Q: What surface does this nanobody cover on its target, a DUF3221 domain-containing protein from Chryseomicrobium aureum?

Target: MKMQWLYILVVIFFLAGCQQSTQGNDEMDYLTYEGTIAAVEDGRFLVVNGASEDDIETLEPLEIVLKHNKGVWFTYEALDELSTGMTVRVMHEGSEDSLPGYGEAVEVEVLQDVD

Starting nanobody: QVQLQESGGGLVQAGGSLRLSCAASAAIFRSNVMGWYRQAPGKERAAAAAALSPNRTYAADSVKGRFTISRDNAKNTVYLQMNSLKPEDTAVYYCAALSRYNPREQYWGQGTQVTVSS

Predicted structure:
Amino acid sequence: MKMQWLYILVVIFFLAGCQQSTQGNDEMDYLTYEGTIAAVEDGRFLVVNGASEDDIETLEPLEIVLKHNKGVWFTYEALDELSTGMTVRVMHEGSEDSLPGYGEAVEVEVLQDVD
Amino acid sequence: QVQLQESGGGLVQAGGSLRLSCAASAAIFRSNVMGWYRQAPGKERAAAAAALSPNRTYAADSVKGRFTISRDNAKNTVYLQMNSLKPEDTAVYYCAALSRYNPREQYWGQGTQVTVSS
Repeated sequence: MKMQWLYILVVIFFLAGCQQSTQGNDEMDYLTYEGTIAAVEDGRFLVVNGASEDDIETLEPLEIVLKHNKGVWFTYEALDELSTGMTVRVMHEGSEDSLPGYGEAVEVEVLQDVD
Repeated sequence: QVQLQESGGGLVQAGGSLRLSCAASAAIFRSNVMGWYRQAPGKERAAAAAALSPNRTYAADSVKGRFTISRDNAKNTVYLQMNSLKPEDTAVYYCAALSRYNPREQYWGQGTQVTVSS
């Protein structure tokens, strides 16, 4: 059973409410994922909820995902201001039900910078 | 799924040992991180051990020192040697192949039951 069914049901439920707004009031709320950036690659970055500074310094990215049984790769265009070790909140519209997950970031809020 | 085939599960008394095997196709075996996940009733599936690289393995804290992952590259097979088994090790054990580069490329075996009696 994929998380896509839950995502589809949410969309259908909103449409069944018959609320149509041309000014964006009917927009889907963004989902959020918070955690520490464990890797930054070309075109994407990995966020793992609960990863510590020691994890980032001593473990490979996939190892961090396995240790915490969590993590999502996000595609994103504005990677030049993101670094491993930052704590971020990622706004997105859904992610794949995999480990690590996979999604597209709409916006990234840096909650805690490095240093 | 014929791409990954587990074997070696069963019933064993606490303190005993089992060895799980997972045969994979050459393409899957060569291109992915091979590992073992487990899922106990009512719990989420989690990694038990993984062969990260030729010289680096992962083992969950709960199994460190007791479980050892190894590879036979000629047979495209990974093994999980499970020693000093405890009742909390009771779970379905899944072989998995995970891509470092594409999180959508994952391959999972059908699972093999390991039951550890006290």

A: It covers a helical stretch bearing the target's L62, L66 and E63, with E60 just before it, and a neighbouring strand-and-loop patch around W73, E96 and Y102. Numbering runs sequentially along each chain, not by an antibody scheme. The structures and binding effects here are a model's estimates, presumably reasonable but not measurements.

Q: How does the candidate N102Q/P103W, in the nanobody's CDR3, compare with the start?

A: It is predicted to be neutral. Tryptophan reaches the target's L46, P61 and L62 while keeping W73, and Q102 makes a backbone hydrogen bond with the target's Y102. The binder's R100 salt bridge and Q106 hydrogen bond disappear, perhaps offsetting those gains. The start remains the running best.

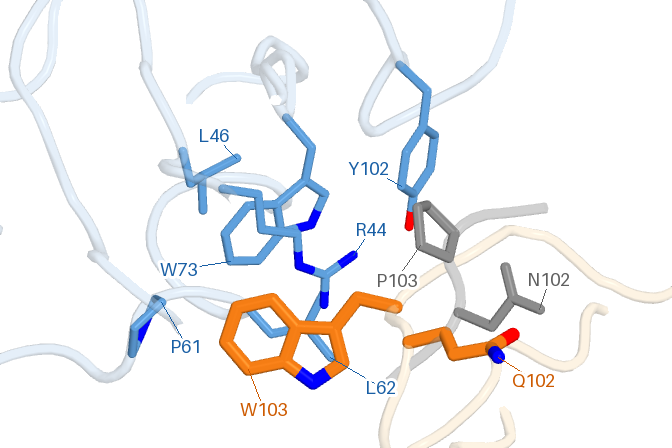
N102Q/P103W near target L62, W73 and Y102, with the old binder overlaid on the new pose: old side chains gray, new orange, target residues blue. Throughout, dashed lines are the polar contacts of just the one model drawn; the description keeps to bonds found in a majority of the models.

Q: What about Y58F, in CDR2?

A: Predicted binding is about the same, so it is not kept. Phenylalanine gives up tyrosine's hydrogen bond to the target's L66 backbone but still rests against L66 and K67. The hydroxyl appears dispensable.

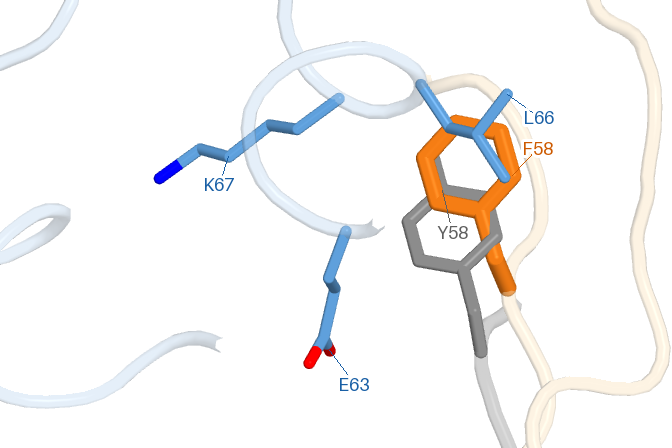
Y58F beside target E63, L66 and K67.

Q: And L52F/P103E?

A: Predicted binding is much weaker, and the model cannot place the binder reliably. CDR2's L52 lies against the target's E63, and P103 against its W73 and Y102. Crowding at the first site or a charge on those rings could be responsible.

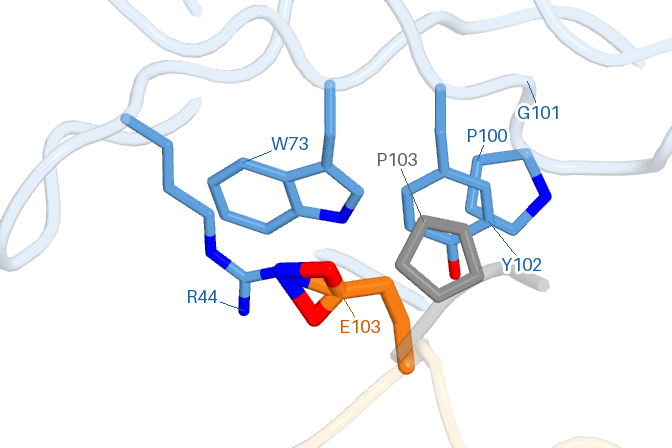
P103E with target R44, W73 and Y102.

Q: What does R56G do in CDR2?

A: It is expected to reduce affinity sharply, leaving no dependable pose. Arginine forms a salt bridge with the target's E63, touches E60 and hydrogen-bonds to the T58 backbone. Glycine has no side chain to serve this acidic patch.

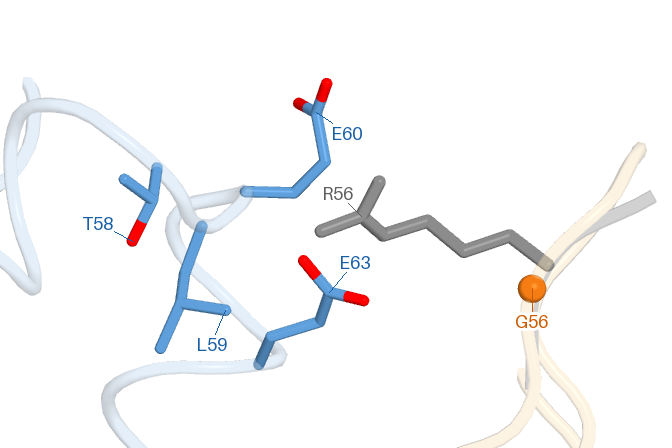
R56G with target T58, E60 and E63.

Q: How about R56P/R104F?

A: The pair is predicted to be strongly deleterious, with the binder's placement uncertain. It removes two salt bridges, from R56 to the target's E63 and from CDR3's R104 to its E96. Either loss could contribute.

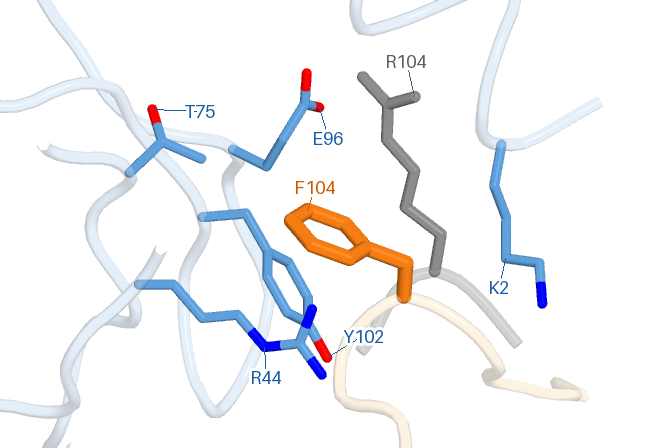
R104F with target R44, E96 and Y102.

Q: What happens with P103L?

A: This replacement is expected to hurt, and no reliable pose emerges. Leucine is nonpolar too, so hydrophobicity alone seems insufficient against the target's W73 and Y102. Size is no simple explanation either, since the tryptophan candidate holds level.

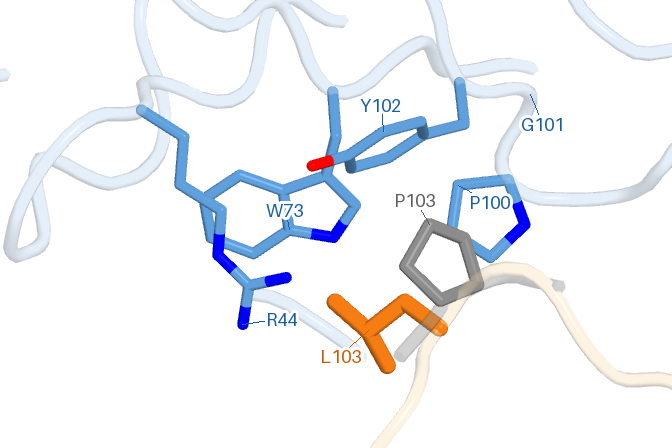
P103L with target W73, P100 and Y102.

Q: And R56H/P103V?

A: Predicted binding barely changes. Histidine hydrogen-bonds to the target's E63 in place of arginine's salt bridge, and valine retains the target's Y102 but not W73. This reduced set of contacts seems adequate, though the pair is not adopted.

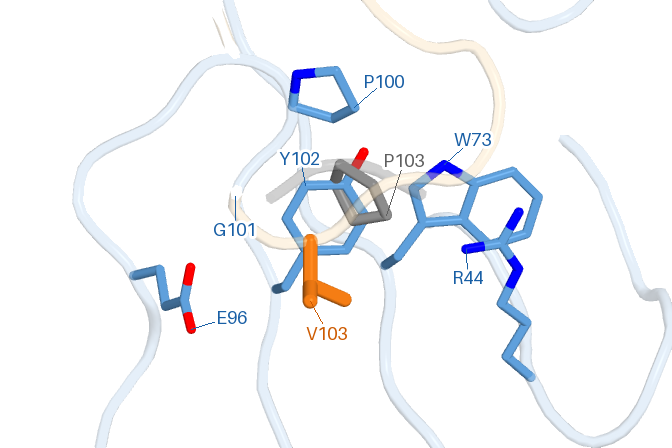
P103V with target W73, P100 and Y102.

Q: Where does Y58D/P103M land?

A: It is expected to hurt badly, and the model settles on no convincing arrangement. Aspartate puts a short, charged group where a ring covers the target's L66 and K67, a plausible mismatch, but methionine at 103 may share the blame.

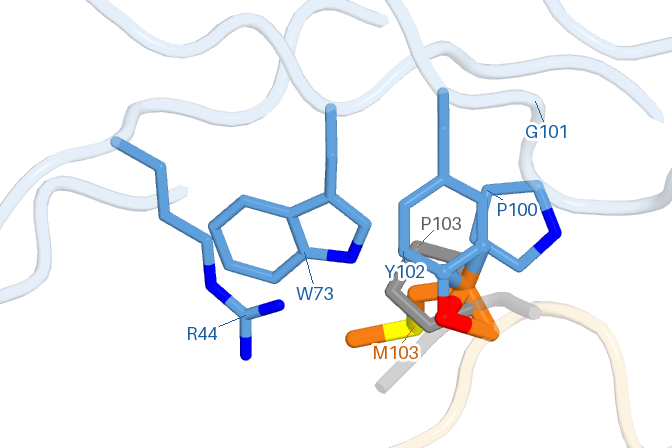
P103M with target R44, W73 and Y102.

Q: What about Y58L with L98Y, in CDR3?

A: Predicted binding is far weaker, without a trustworthy pose. Position 58 loses its ring, while the binder's L98, which only grazes the target's L66 and L99, gains bulk. Their effects cannot be separated.

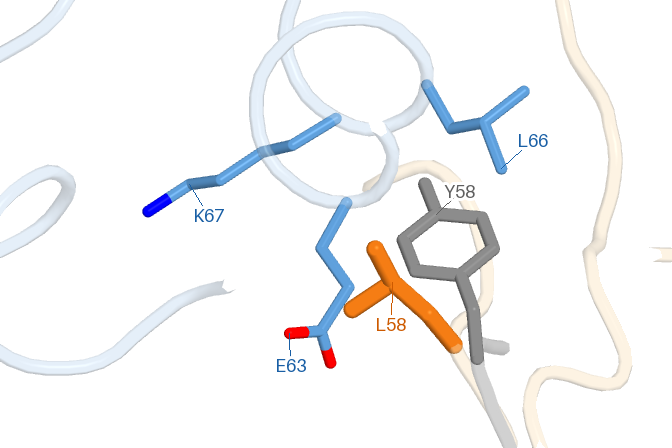
Y58L beside target E63, L66 and K67.

Q: And R30N, in CDR1, with Y58F?

A: This candidate is expected to enhance affinity and becomes the running best. F58 still lies against the target's L66 and K67, and position 30 has no consistent contact before or after. Y58F alone is predicted to be neutral, which points to R30N or the combination, but the contacts offer no explanation.

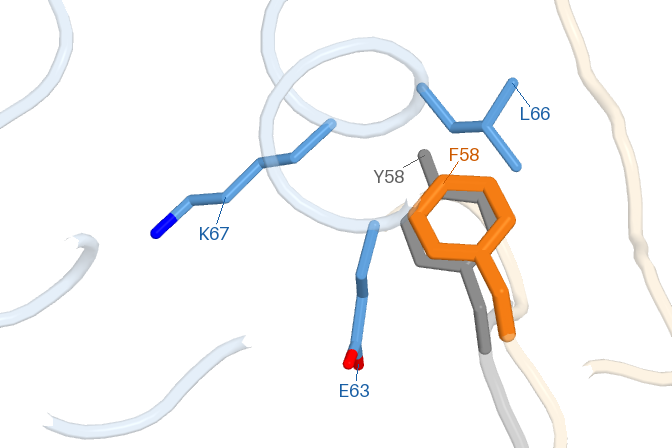
Y58F with target E63, L66 and K67.

Q: Building on that, what does R56L/L98I do?

A: It is predicted to be highly deleterious. L56 only brushes the target's E63, losing the salt bridge and the T58 hydrogen bond, while I98 makes just glancing contacts. A purely nonpolar side chain probably suits the acidic patch poorly, although neither replacement is isolated.

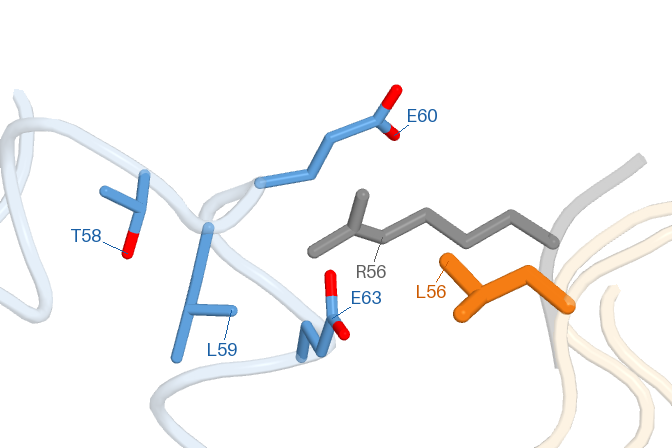
R56L with target T58, E60 and E63.

Q: How does L52N/P103G fare?

A: Predicted binding is weaker. N52 hydrogen-bonds to the target's E60 and E63, but G103 scarcely reaches the aromatic patch and the pose shifts. The binder's A47 and F58 leave the target's L66, and its E44 approaches the like-charged D97. The new hydrogen bonds apparently cannot compensate.

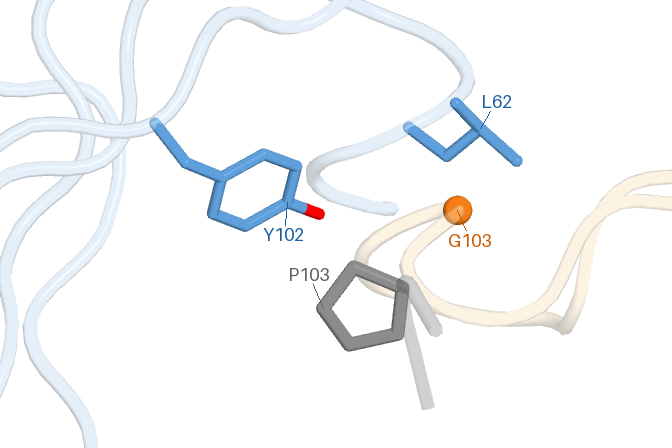
P103G with target L62 and Y102, the old binder overlaid on the new pose.

Q: And R56Y with Y101W, in CDR3?

A: Together they are expected to reduce affinity. Y56 touches and hydrogen-bonds to the target's E63 but lacks the salt bridge and T58 bond. W101 preserves the backbone hydrogen bond with the target's R44, while the binder's Q106 loses its bond to L99. Hydrogen bonding to E63 is evidently no guarantee.

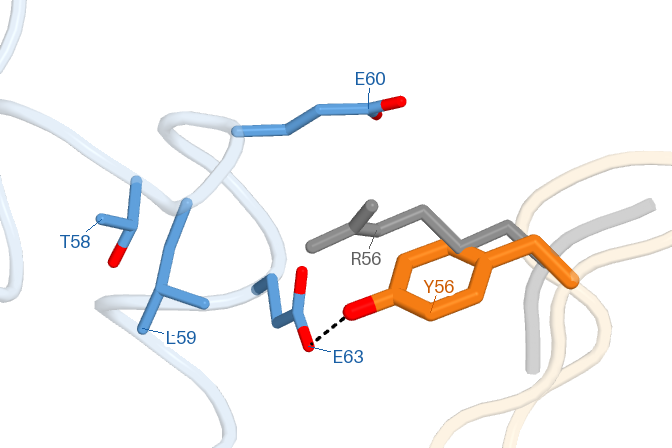
R56Y with target T58, E60 and E63.

Q: What about L52I?

A: Predicted binding is stronger, making this the running best. Isoleucine sits against the target's E63 as leucine does, and the binder's R56 now also nestles against E60 and E63. The altered branching may help seat the arginine.

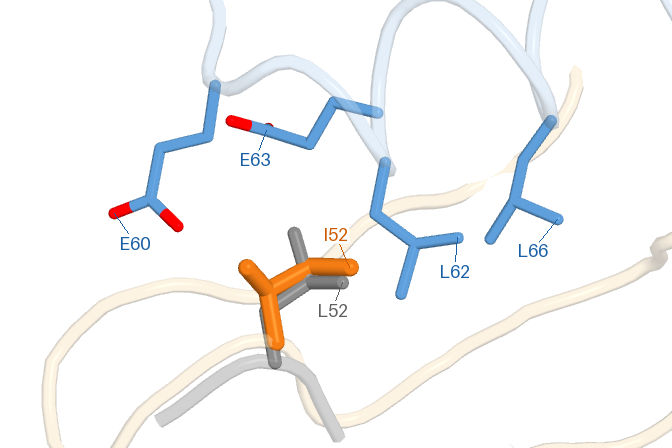
L52I with target E60, E63 and L66.

Q: What follows from R56D/Q106S?

A: The expected loss of affinity is large, and the pose becomes unreliable. Aspartate brings negative charge toward the target's E60 and E63, where repulsion is likely. Serine may also be too short for glutamine's hydrogen bond to the target's L99 backbone.

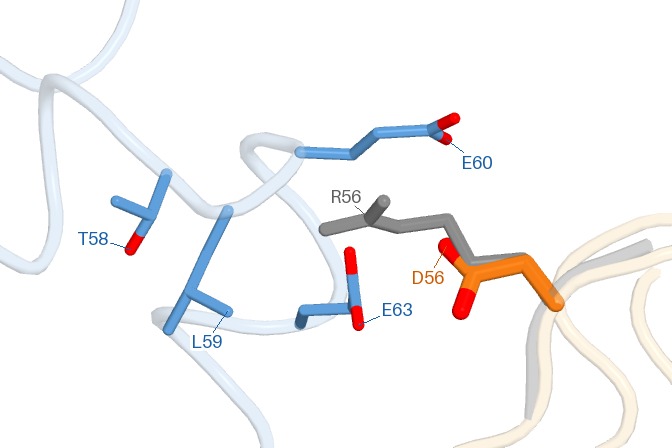
R56D with target T58, E60 and E63, the variant overlaid on the earlier pose.

Q: And S99N/N102D, both in CDR3?

A: The pair is predicted to be beneficial and is carried into the running best. Neither position touches the target consistently, before or after. An effect on loop shape or charge is conceivable, but the contacts do not account for the gain.

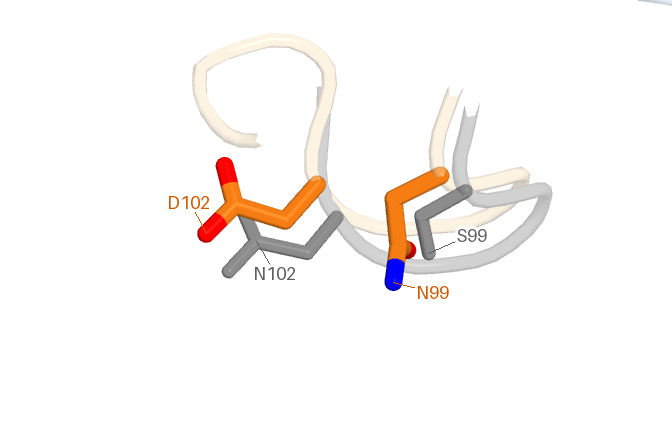
S99N/N102D, with no target residue close enough to be drawn.

Q: What does R104T do?

A: It is expected to hurt. Threonine retains the target's Y102 but no longer reaches E96. Nearby contacts rearrange, with some gains, but the binder's Q106 loses its hydrogen bond to L99. Arginine's length may help hold CDR3 across this patch.

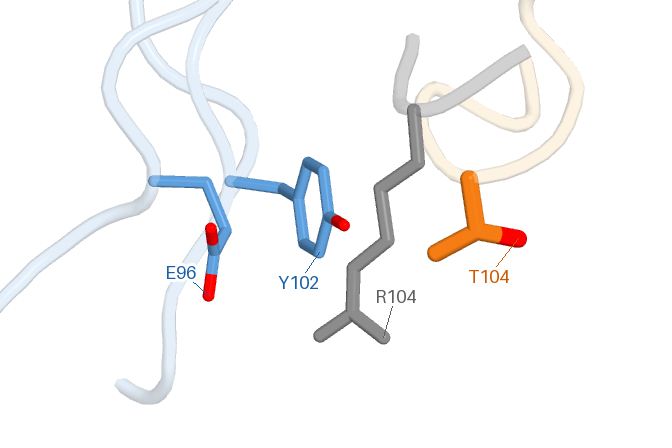
R104T with target E96 and Y102.

Q: And V33M, in CDR1?

A: The replacement is predicted to be neutral and is not retained. Methionine touches the target's L66 instead of L62, apparently trading one nonpolar contact for another, and the binder's R100 loses its salt bridge with E60.

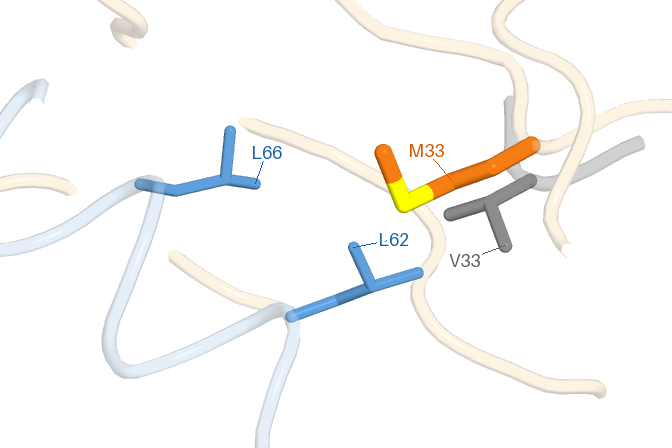
V33M with target L62 and L66.

Q: Which design comes out best overall?

A: The one carrying R30N/L52I/Y58F/S99N/N102D. Its predicted binding is much stronger than the start's, though the modelled interface is only moderately certain.

Final nanobody: QVQLQESGGGLVQAGGSLRLSCAASAAIFNSNVMGWYRQAPGKERAAAAAAISPNRTFAADSVKGRFTISRDNAKNTVYLQMNSLKPEDTAVYYCAALNRYDPREQYWGQGTQVTVSS

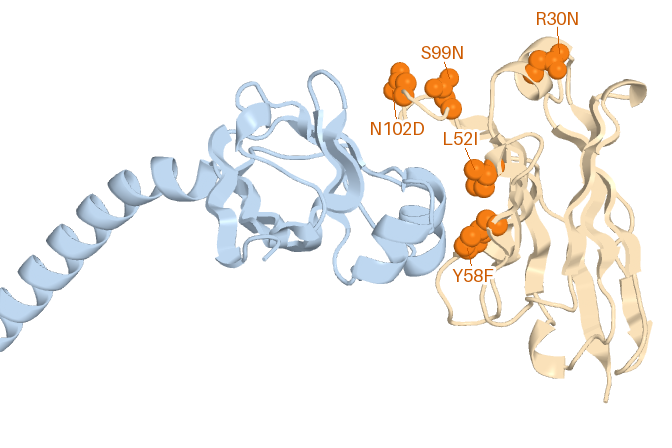
The whole final complex, with the target pale blue, the binder pale orange and side chains that differ from the start as orange spheres.

Q: What does this target want from a binder?

A: The predictions favor positive charge facing the target's E60 and E63, supplied by the binder's R56 and R100. R56 has the clearest support, with histidine tolerated in one pairing, and isoleucine beside it at 52 beats leucine. They favor covering the target's L62 and L66 with the binder's V33, Y37, A47 and an aromatic ring at 58, which needs no hydroxyl.

In CDR3, they favor proline at 103 against the target's W73 and Y102, though tryptophan and valine pass in pairs, and a long arginine at 104 reaching E96. Hydrogen bonds involving backbone atoms link the binder's R45, Y101 and Q106 to the target's N69, R44 and L99. The binder's N30, N99 and D102 accompany predicted gains without steady contacts.

The clearest replacements to avoid are R56G, P103L and R104T. On the weaker evidence of pairs, the predictions also disfavor acidic or nonpolar residues at 56 and losing the ring at 58.